A tryptophan, set in a loop between a proline and a histidine, is the most distinctive residue of this site on a bacterial Rieske 2Fe-2S domain-containing protein. The binder is an 81-residue minibinder. None of the designs here has been made or assayed, so every structure and binding effect is a computed prediction.

Target sequence: MKASSDYSPGTSRPAGEYPVGQASDFSERQARVFVINGIEIGVYRRGSRFYAYRNTCPHQGGPVCEGMVLGKVEPNVEGDRTITGERFSEDLLHIVCPWHGYEYDLTTGRCVTDSRMRLRTHDVVQRGEELYVRA

Starting binder: QGEADKVKQLRFEKDGIKIFFMVFAFKQPNGNYKVKMFLSIDDGKKGKSYRSEDKEVSKEEADKIFKNAKEVALELAKKLQ

Backbone model:
Amino acid sequence: MKASSDYSPGTSRPAGEYPVGQASDFSERQARVFVINGIEIGVYRRGSRFYAYRNTCPHQGGPVCEGMVLGKVEPNVEGDRTITGERFSEDLLHIVCPWHGYEYDLTTGRCVTDSRMRLRTHDVVQRGEELYVRA
Amino acid sequence: QGEADKVKQLRFEKDGIKIFFMVFAFKQPNGNYKVKMFLSIDDGKKGKSYRSEDKEVSKEEADKIFKNAKEVALELAKKLQ
Repeated sequence: MKASSDYSPGTSRPAGEYPVGQASDFSERQARVFVINGIEIGVYRRGSRFYAYRNTCPHQGGPVCEGMVLGKVEPNVEGDRTITGERFSEDLLHIVCPWHGYEYDLTTGRCVTDSRMRLRTHDVVQRGEELYVRA
Repeated sequence: QGEADKVKQLRFEKDGIKIFFMVFAFKQPNGNYKVKMFLSIDDGKKGKSYRSEDKEVSKEEADKIFKNAKEVALELAKKLQ
């Protein structure tokens, strides 16, 4: 008879941790948004690290995690004078809220133009390939 | 930066490229609009993104940009590639 060590790690998790899938489910170009305790939380991948933010822009409540991710500003590229704006590399740096275009640092959640604004942050816990969000 | 008076977002795919376009217009005291555009493209291997300089344009021109947003996005996407 097997002793009561049939303790399965996969059958219990600490309270307040919610599964959001596997690391391989995430691209770096957009968040995946989850509903956790009635709150929308976006989860971003940057390399081997993951970041989670409430999907509520501190400016006026827009769905910030549904916005665009911008990369690092590239040097001026030769030859194409028909684009007058900035081009960005794949070094993903900023989240842009789709309501008013406020930009937030992807790794800290801080607003780039207003130090008083910051995205509400949630911890991401990784156990092997599995990811969890604390909420 | 205050409230945007006009906002549009588009997500679509053309020729295997995923395109995300956001455009904002902010009415100015003189009746013109400051327009800001963001574009991201992703071909499944690499992504590129773009942020316009702030442009102040007439109301008529801002309205045309918003009416023709998909065509604007496609033109920018071609140039960004």

At the start, the binder's sheet lays Phe20, Met22, Phe24 and Phe38 across the target's Met68, Leu70, Val96 and the Pro98 to Gly101 stretch that holds Trp99. Each mutant is compared with the baseline, the best design so far, and its replacements are kept only if it does better. Replacements always refer to the binder.

E3P with G47E is predicted to strengthen binding greatly, and this mutant becomes the baseline. In the N-terminal loop, Glu3 lay against the target's Gln60, whereas Pro3 only grazes His100, which picks up contacts from the binder's Ala4 backbone and Phe26. On the fourth strand, Glu47 trades glycine's backbone hydrogen bond to target Glu90 for a salt bridge with Arg29. Proline may stiffen the loop usefully, but this mutant cannot separate the two contributions.

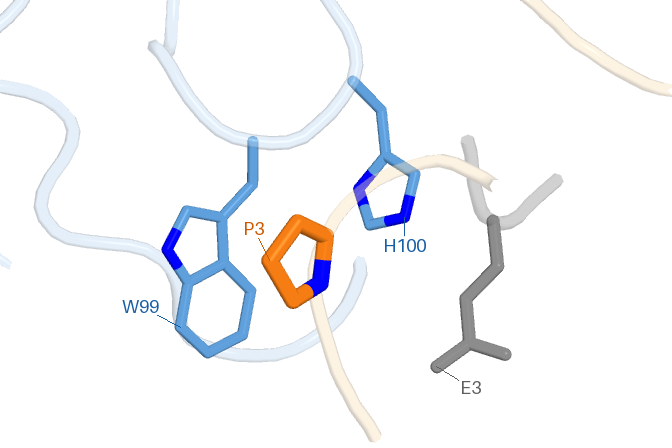
E3P near target Trp99 and His100, with the old binder laid onto the new pose; the old side chain is gray, the new one orange and the target blue. Only one of the repeated predictions is pictured each time, with dashes for its possible hydrogen bonds; a bond that most other predictions lack is treated as absent in the text.

With S52Y, computed binding goes down sharply. Ser52, in a loop, hardly reached the target's Glu86, while tyrosine rests on Val77 and Glu78 and hydrogen-bonds to the Glu78 backbone. However, binder Ala4 and Phe26 lose their His100 contacts, so fitting the ring may cost more than it earns.

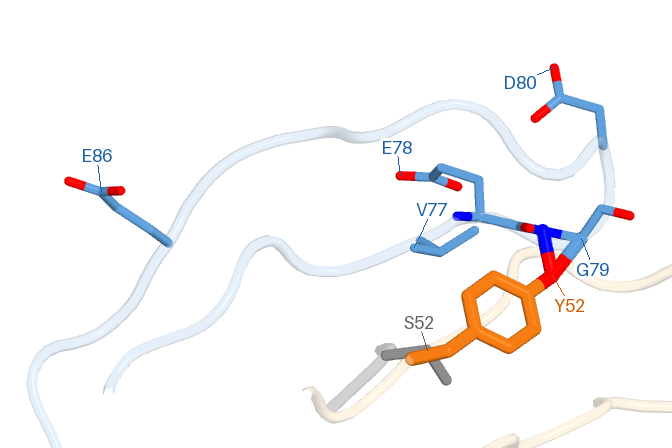
S52Y with target Val77, Glu78 and Glu86.

The modelled interface improves with M37K, which joins the baseline. Met37, on the third strand, had no lasting contact, but lysine forms a salt bridge with the target's Glu78. The binder's Tyr50 and Leu76 also settle against that glutamate, suggesting that the charge pair helps hold an acidic target loop in place.

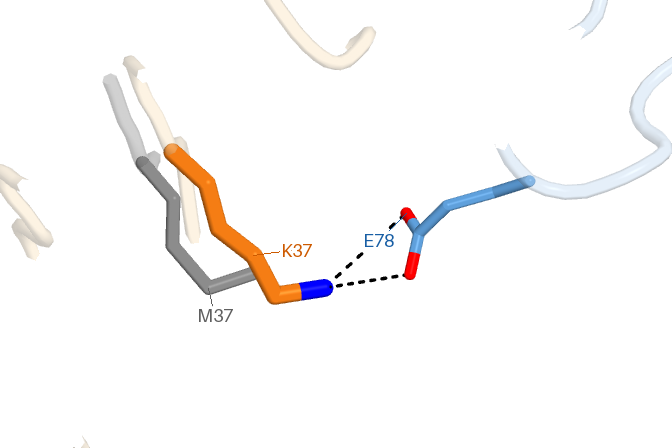
M37K with target Glu78.

M22L together with K48R is expected to reduce affinity. On the second strand, Met22 touched the target's Met68 and Pro98; leucine keeps Pro98 but exchanges Met68 for Val96. On the fourth, Arg48 leans on Glu74, which lysine only brushed. Branched leucine may fit less well than flexible methionine, though either replacement could be responsible.

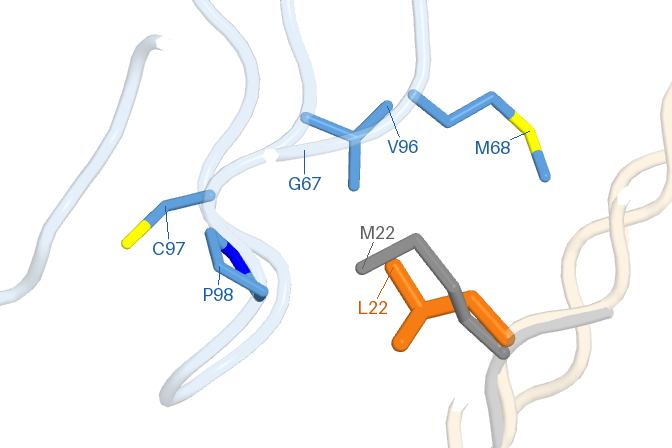
M22L with target Met68, Val96 and Pro98.

V7T is predicted to destabilize the complex. Valine and threonine on the first strand both just skim the target's Pro98 and Trp99, so direct contacts explain little. The N-terminus rearranges, and binder Gly2 loses its backbone hydrogen bonds to Gln60 and His100, which may be the cost.

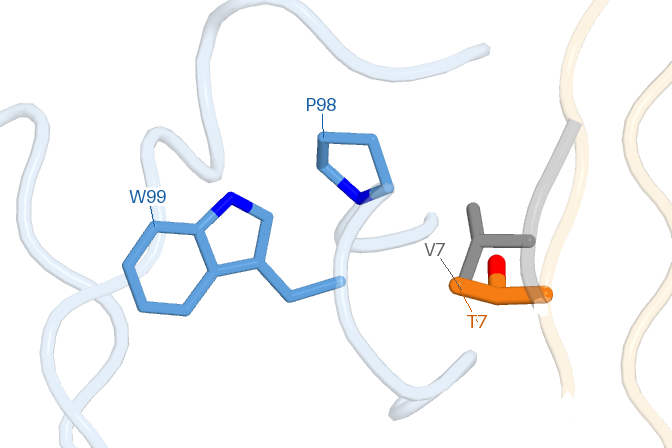
V7T with target Pro98 and Trp99.

K48R on its own is predicted to weaken binding. Lysine's faint touch on the target's Glu74 gives way to no consistent contact, and binder Gly2 loses its bond to Gln60. Arginine could therefore account for the earlier setback with M22L, although the local contacts offer little reason why.

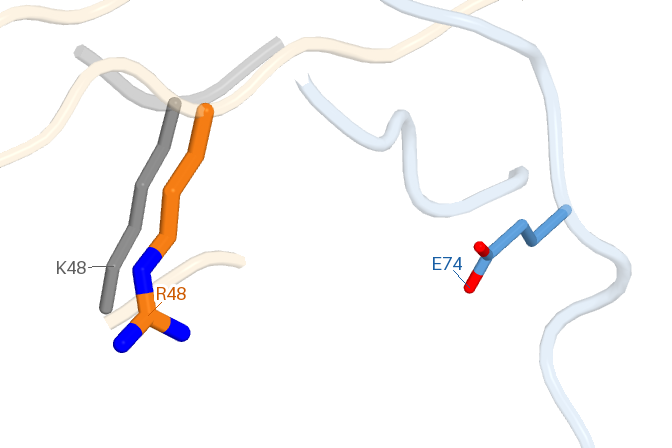
K48R with target Glu74.

The modelled interface deteriorates badly with L76F. Leu76, in the binder's helix, sat against the target's Glu78, whereas phenylalanine meets Ile83, Thr84 and Phe88. Binder Ser49 and Leu80 lose Glu74, and Tyr50 loses Val77. The larger ring seems to find hydrophobic partners by upsetting the fit along that target loop.

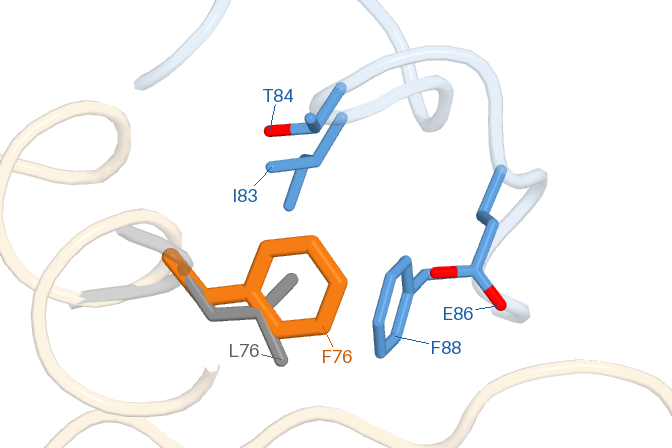
L76F with target Ile83, Thr84 and Phe88, the old binder laid onto the new pose.

Combining F20S and F24L is expected to reduce affinity substantially. Both sit on the second strand. Serine keeps the target's Met68 but gives up Gly67, while leucine keeps Pro98 and His100 but gives up Trp99 and Gly101. Smaller side chains probably cover this surface less well, though the loss cannot be assigned to either alone.

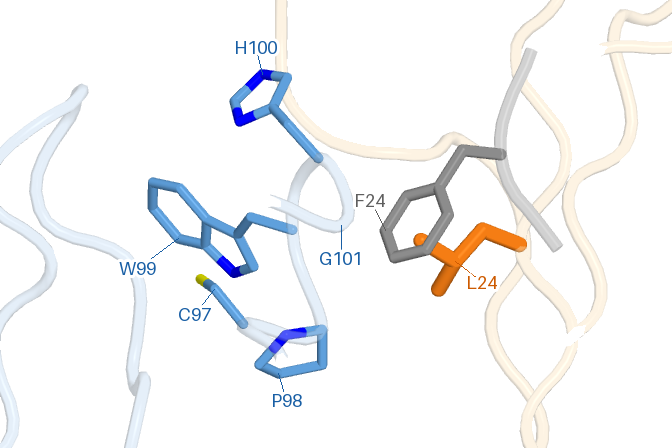
F24L with the target stretch from Cys97 to Gly101.

For F21W plus F24N, computed binding drops steeply, and the binder can no longer be placed reliably. Phe21, also on the second strand, had only marginal contact with the target's Met68, while Phe24 covered Pro98 through Gly101. Putting a small polar amide there is the likelier cause, but the bulky tryptophan may contribute.

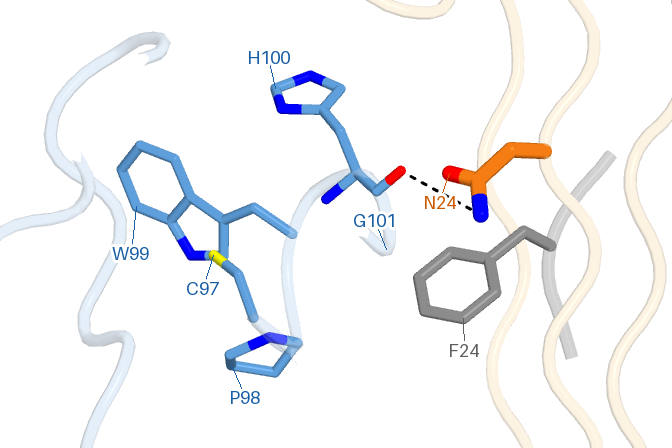
F24N with target Pro98, Trp99, His100 and Gly101.

P3E, which restores the original residue, is predicted to weaken binding. In the current baseline Pro3 rests on the target's Trp99. Glutamate hydrogen-bonds to Gln60 instead, while binder Gln1 and Gly2 lose Gln60 and Ala4 loses its backbone bond to Trp99. This supports a role for proline itself, probably in shaping the neighboring backbone.

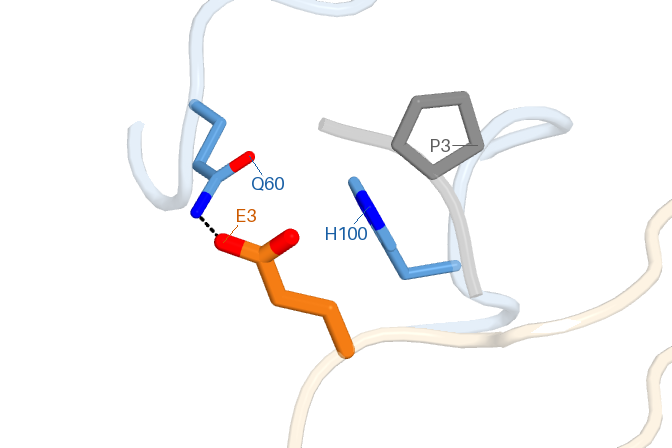
P3E with target Gln60 and His100, the old binder laid onto the new pose.

Computed binding goes down with R51A. From the fourth strand, arginine lay along the target's Leu70 and Val73 and formed a salt bridge with Glu103. Alanine offers neither the reach nor the charge. The binder shifts, and a new backbone hydrogen bond to Ser89 apparently fails to compensate.

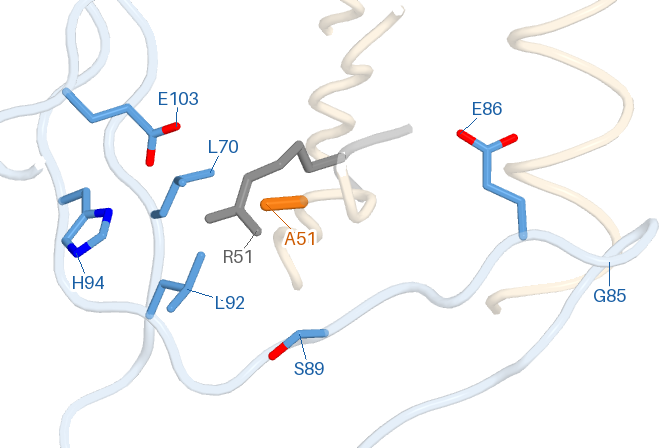
R51A with target Leu70, Ser89 and Glu103.

F38W is predicted to destabilize the complex severely. Phe38, on the third strand, contacts the target's Met68, Leu70, Val96, Gly101 and Glu103. Tryptophan keeps the hydrophobic partners and hydrogen-bonds to Glu103, so the contacts do not explain the drop. The space may simply suit phenylalanine's size and nonpolar ring.

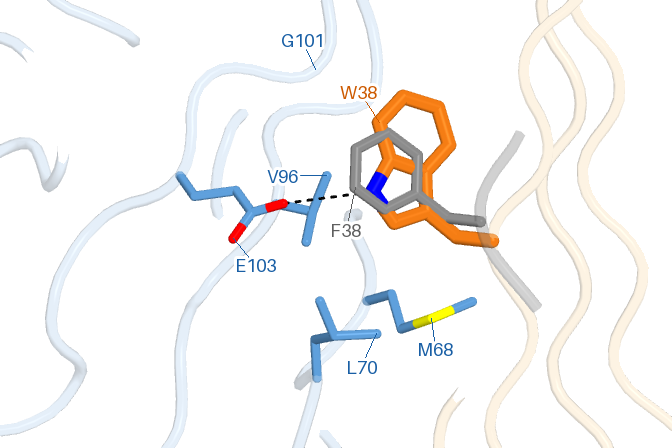
F38W with target Met68, Leu70, Val96, Gly101 and Glu103.

Pairing F24K with D42A makes the modelled interface much worse, leaving no dependable binding orientation. Asp42, on the third strand, was only just reaching the target's Arg29, whereas lysine puts a charge where Phe24 covered the Trp99 loop. Every mutant lacking Phe24 has fared very poorly, which points to that ring, although each carried a second replacement.

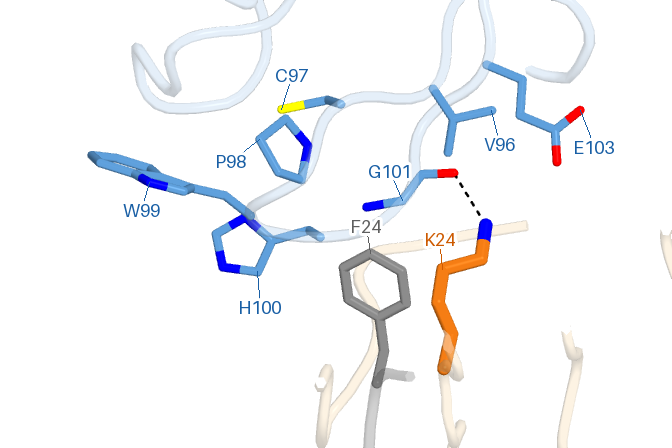
F24K with target Pro98, Trp99, His100 and Gly101.

E47Y is expected to reduce affinity. In this baseline, Glu47 has only light contact with the target's Arg29, Val69 and Gly71. Tyrosine lies against Arg29 and hydrogen-bonds to the Val69 backbone, but the binder moves, losing its Ser49 backbone bond to Glu74 and its hold on Gln60. That displacement probably outweighs the local gain.

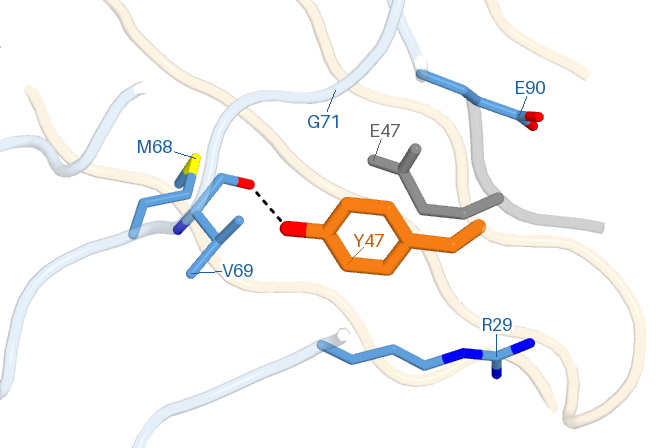
E47Y with target Arg29, Val69 and Gly71.

Q1L is predicted to weaken binding. Either residue at the binder's N-terminal tip rests on the target's Gln60, so the contacts leave this unexplained. A polar side chain may just be better suited to a polar neighbor.

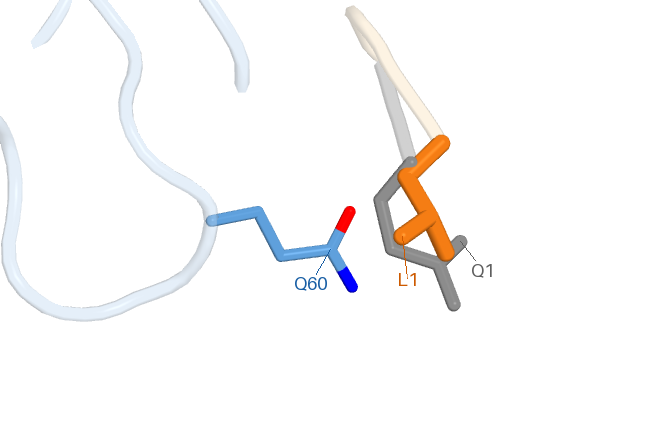
Q1L with target Gln60.

With A4L and F38R, computed binding falls a long way. Leu4 touches the target's His100 but lacks alanine's backbone hydrogen bonds to it and to Trp99. Arg38 keeps Met68 and forms a salt bridge with Glu103, yet abandons Leu70, Val96 and Gly101. Both the loosened loop and the uncovered hydrophobic patch are plausible causes.

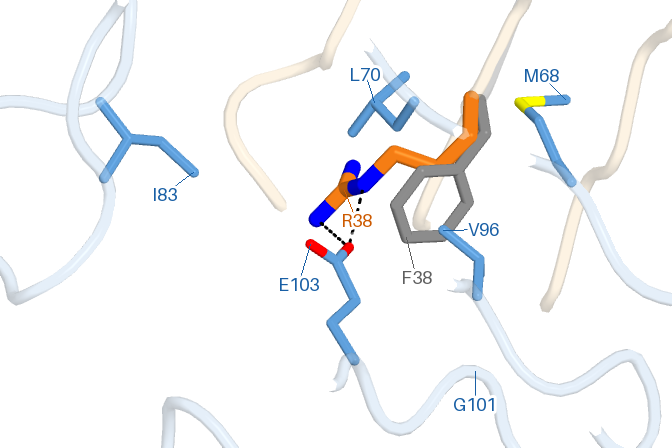
F38R with target Met68, Leu70, Val96 and Glu103.

The best design overall carries E3P, M37K and G47E. It is predicted to bind far more strongly than the starting binder, and its interface is modelled with confidence.

Final binder: QGPADKVKQLRFEKDGIKIFFMVFAFKQPNGNYKVKKFLSIDDGKKEKSYRSEDKEVSKEEADKIFKNAKEVALELAKKLQ

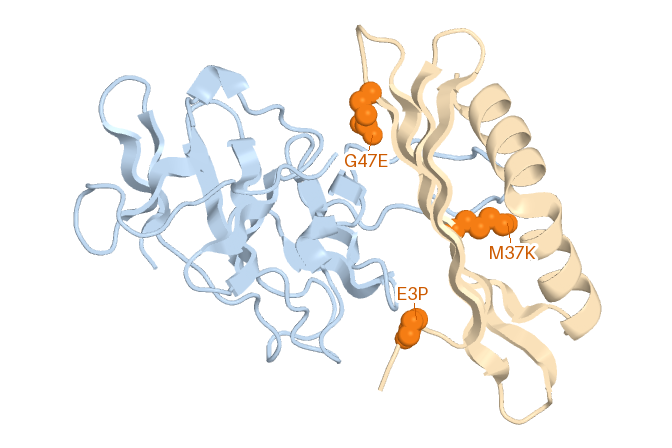
The whole final complex, with the target pale blue, the binder pale orange and the side chains that differ from the start as orange spheres.

For this target, the predictions favor a hydrophobic center, with binder Phe38 over Met68, Leu70 and Val96, Phe24 on the Trp99 loop, and Phe20 and Met22 alongside. Only position 38 was varied alone, and there even tryptophan does much worse. Around that center, they favor positive side chains that reach target glutamates, Lys37 for Glu78 and Arg51 for Glu103. Proline at position 3 appears to let the N-terminal backbone hydrogen-bond to Gln60, Trp99 and His100, and glutamate is preferred to tyrosine at 47.

The predictions argue against shrinking or charging the central phenylalanines, adding rings at 47, 52 or 76, and even the modest replacements tried at 1, 7 and 48. A new contact is seldom worth having here if it costs the backbone hydrogen bonds already in place.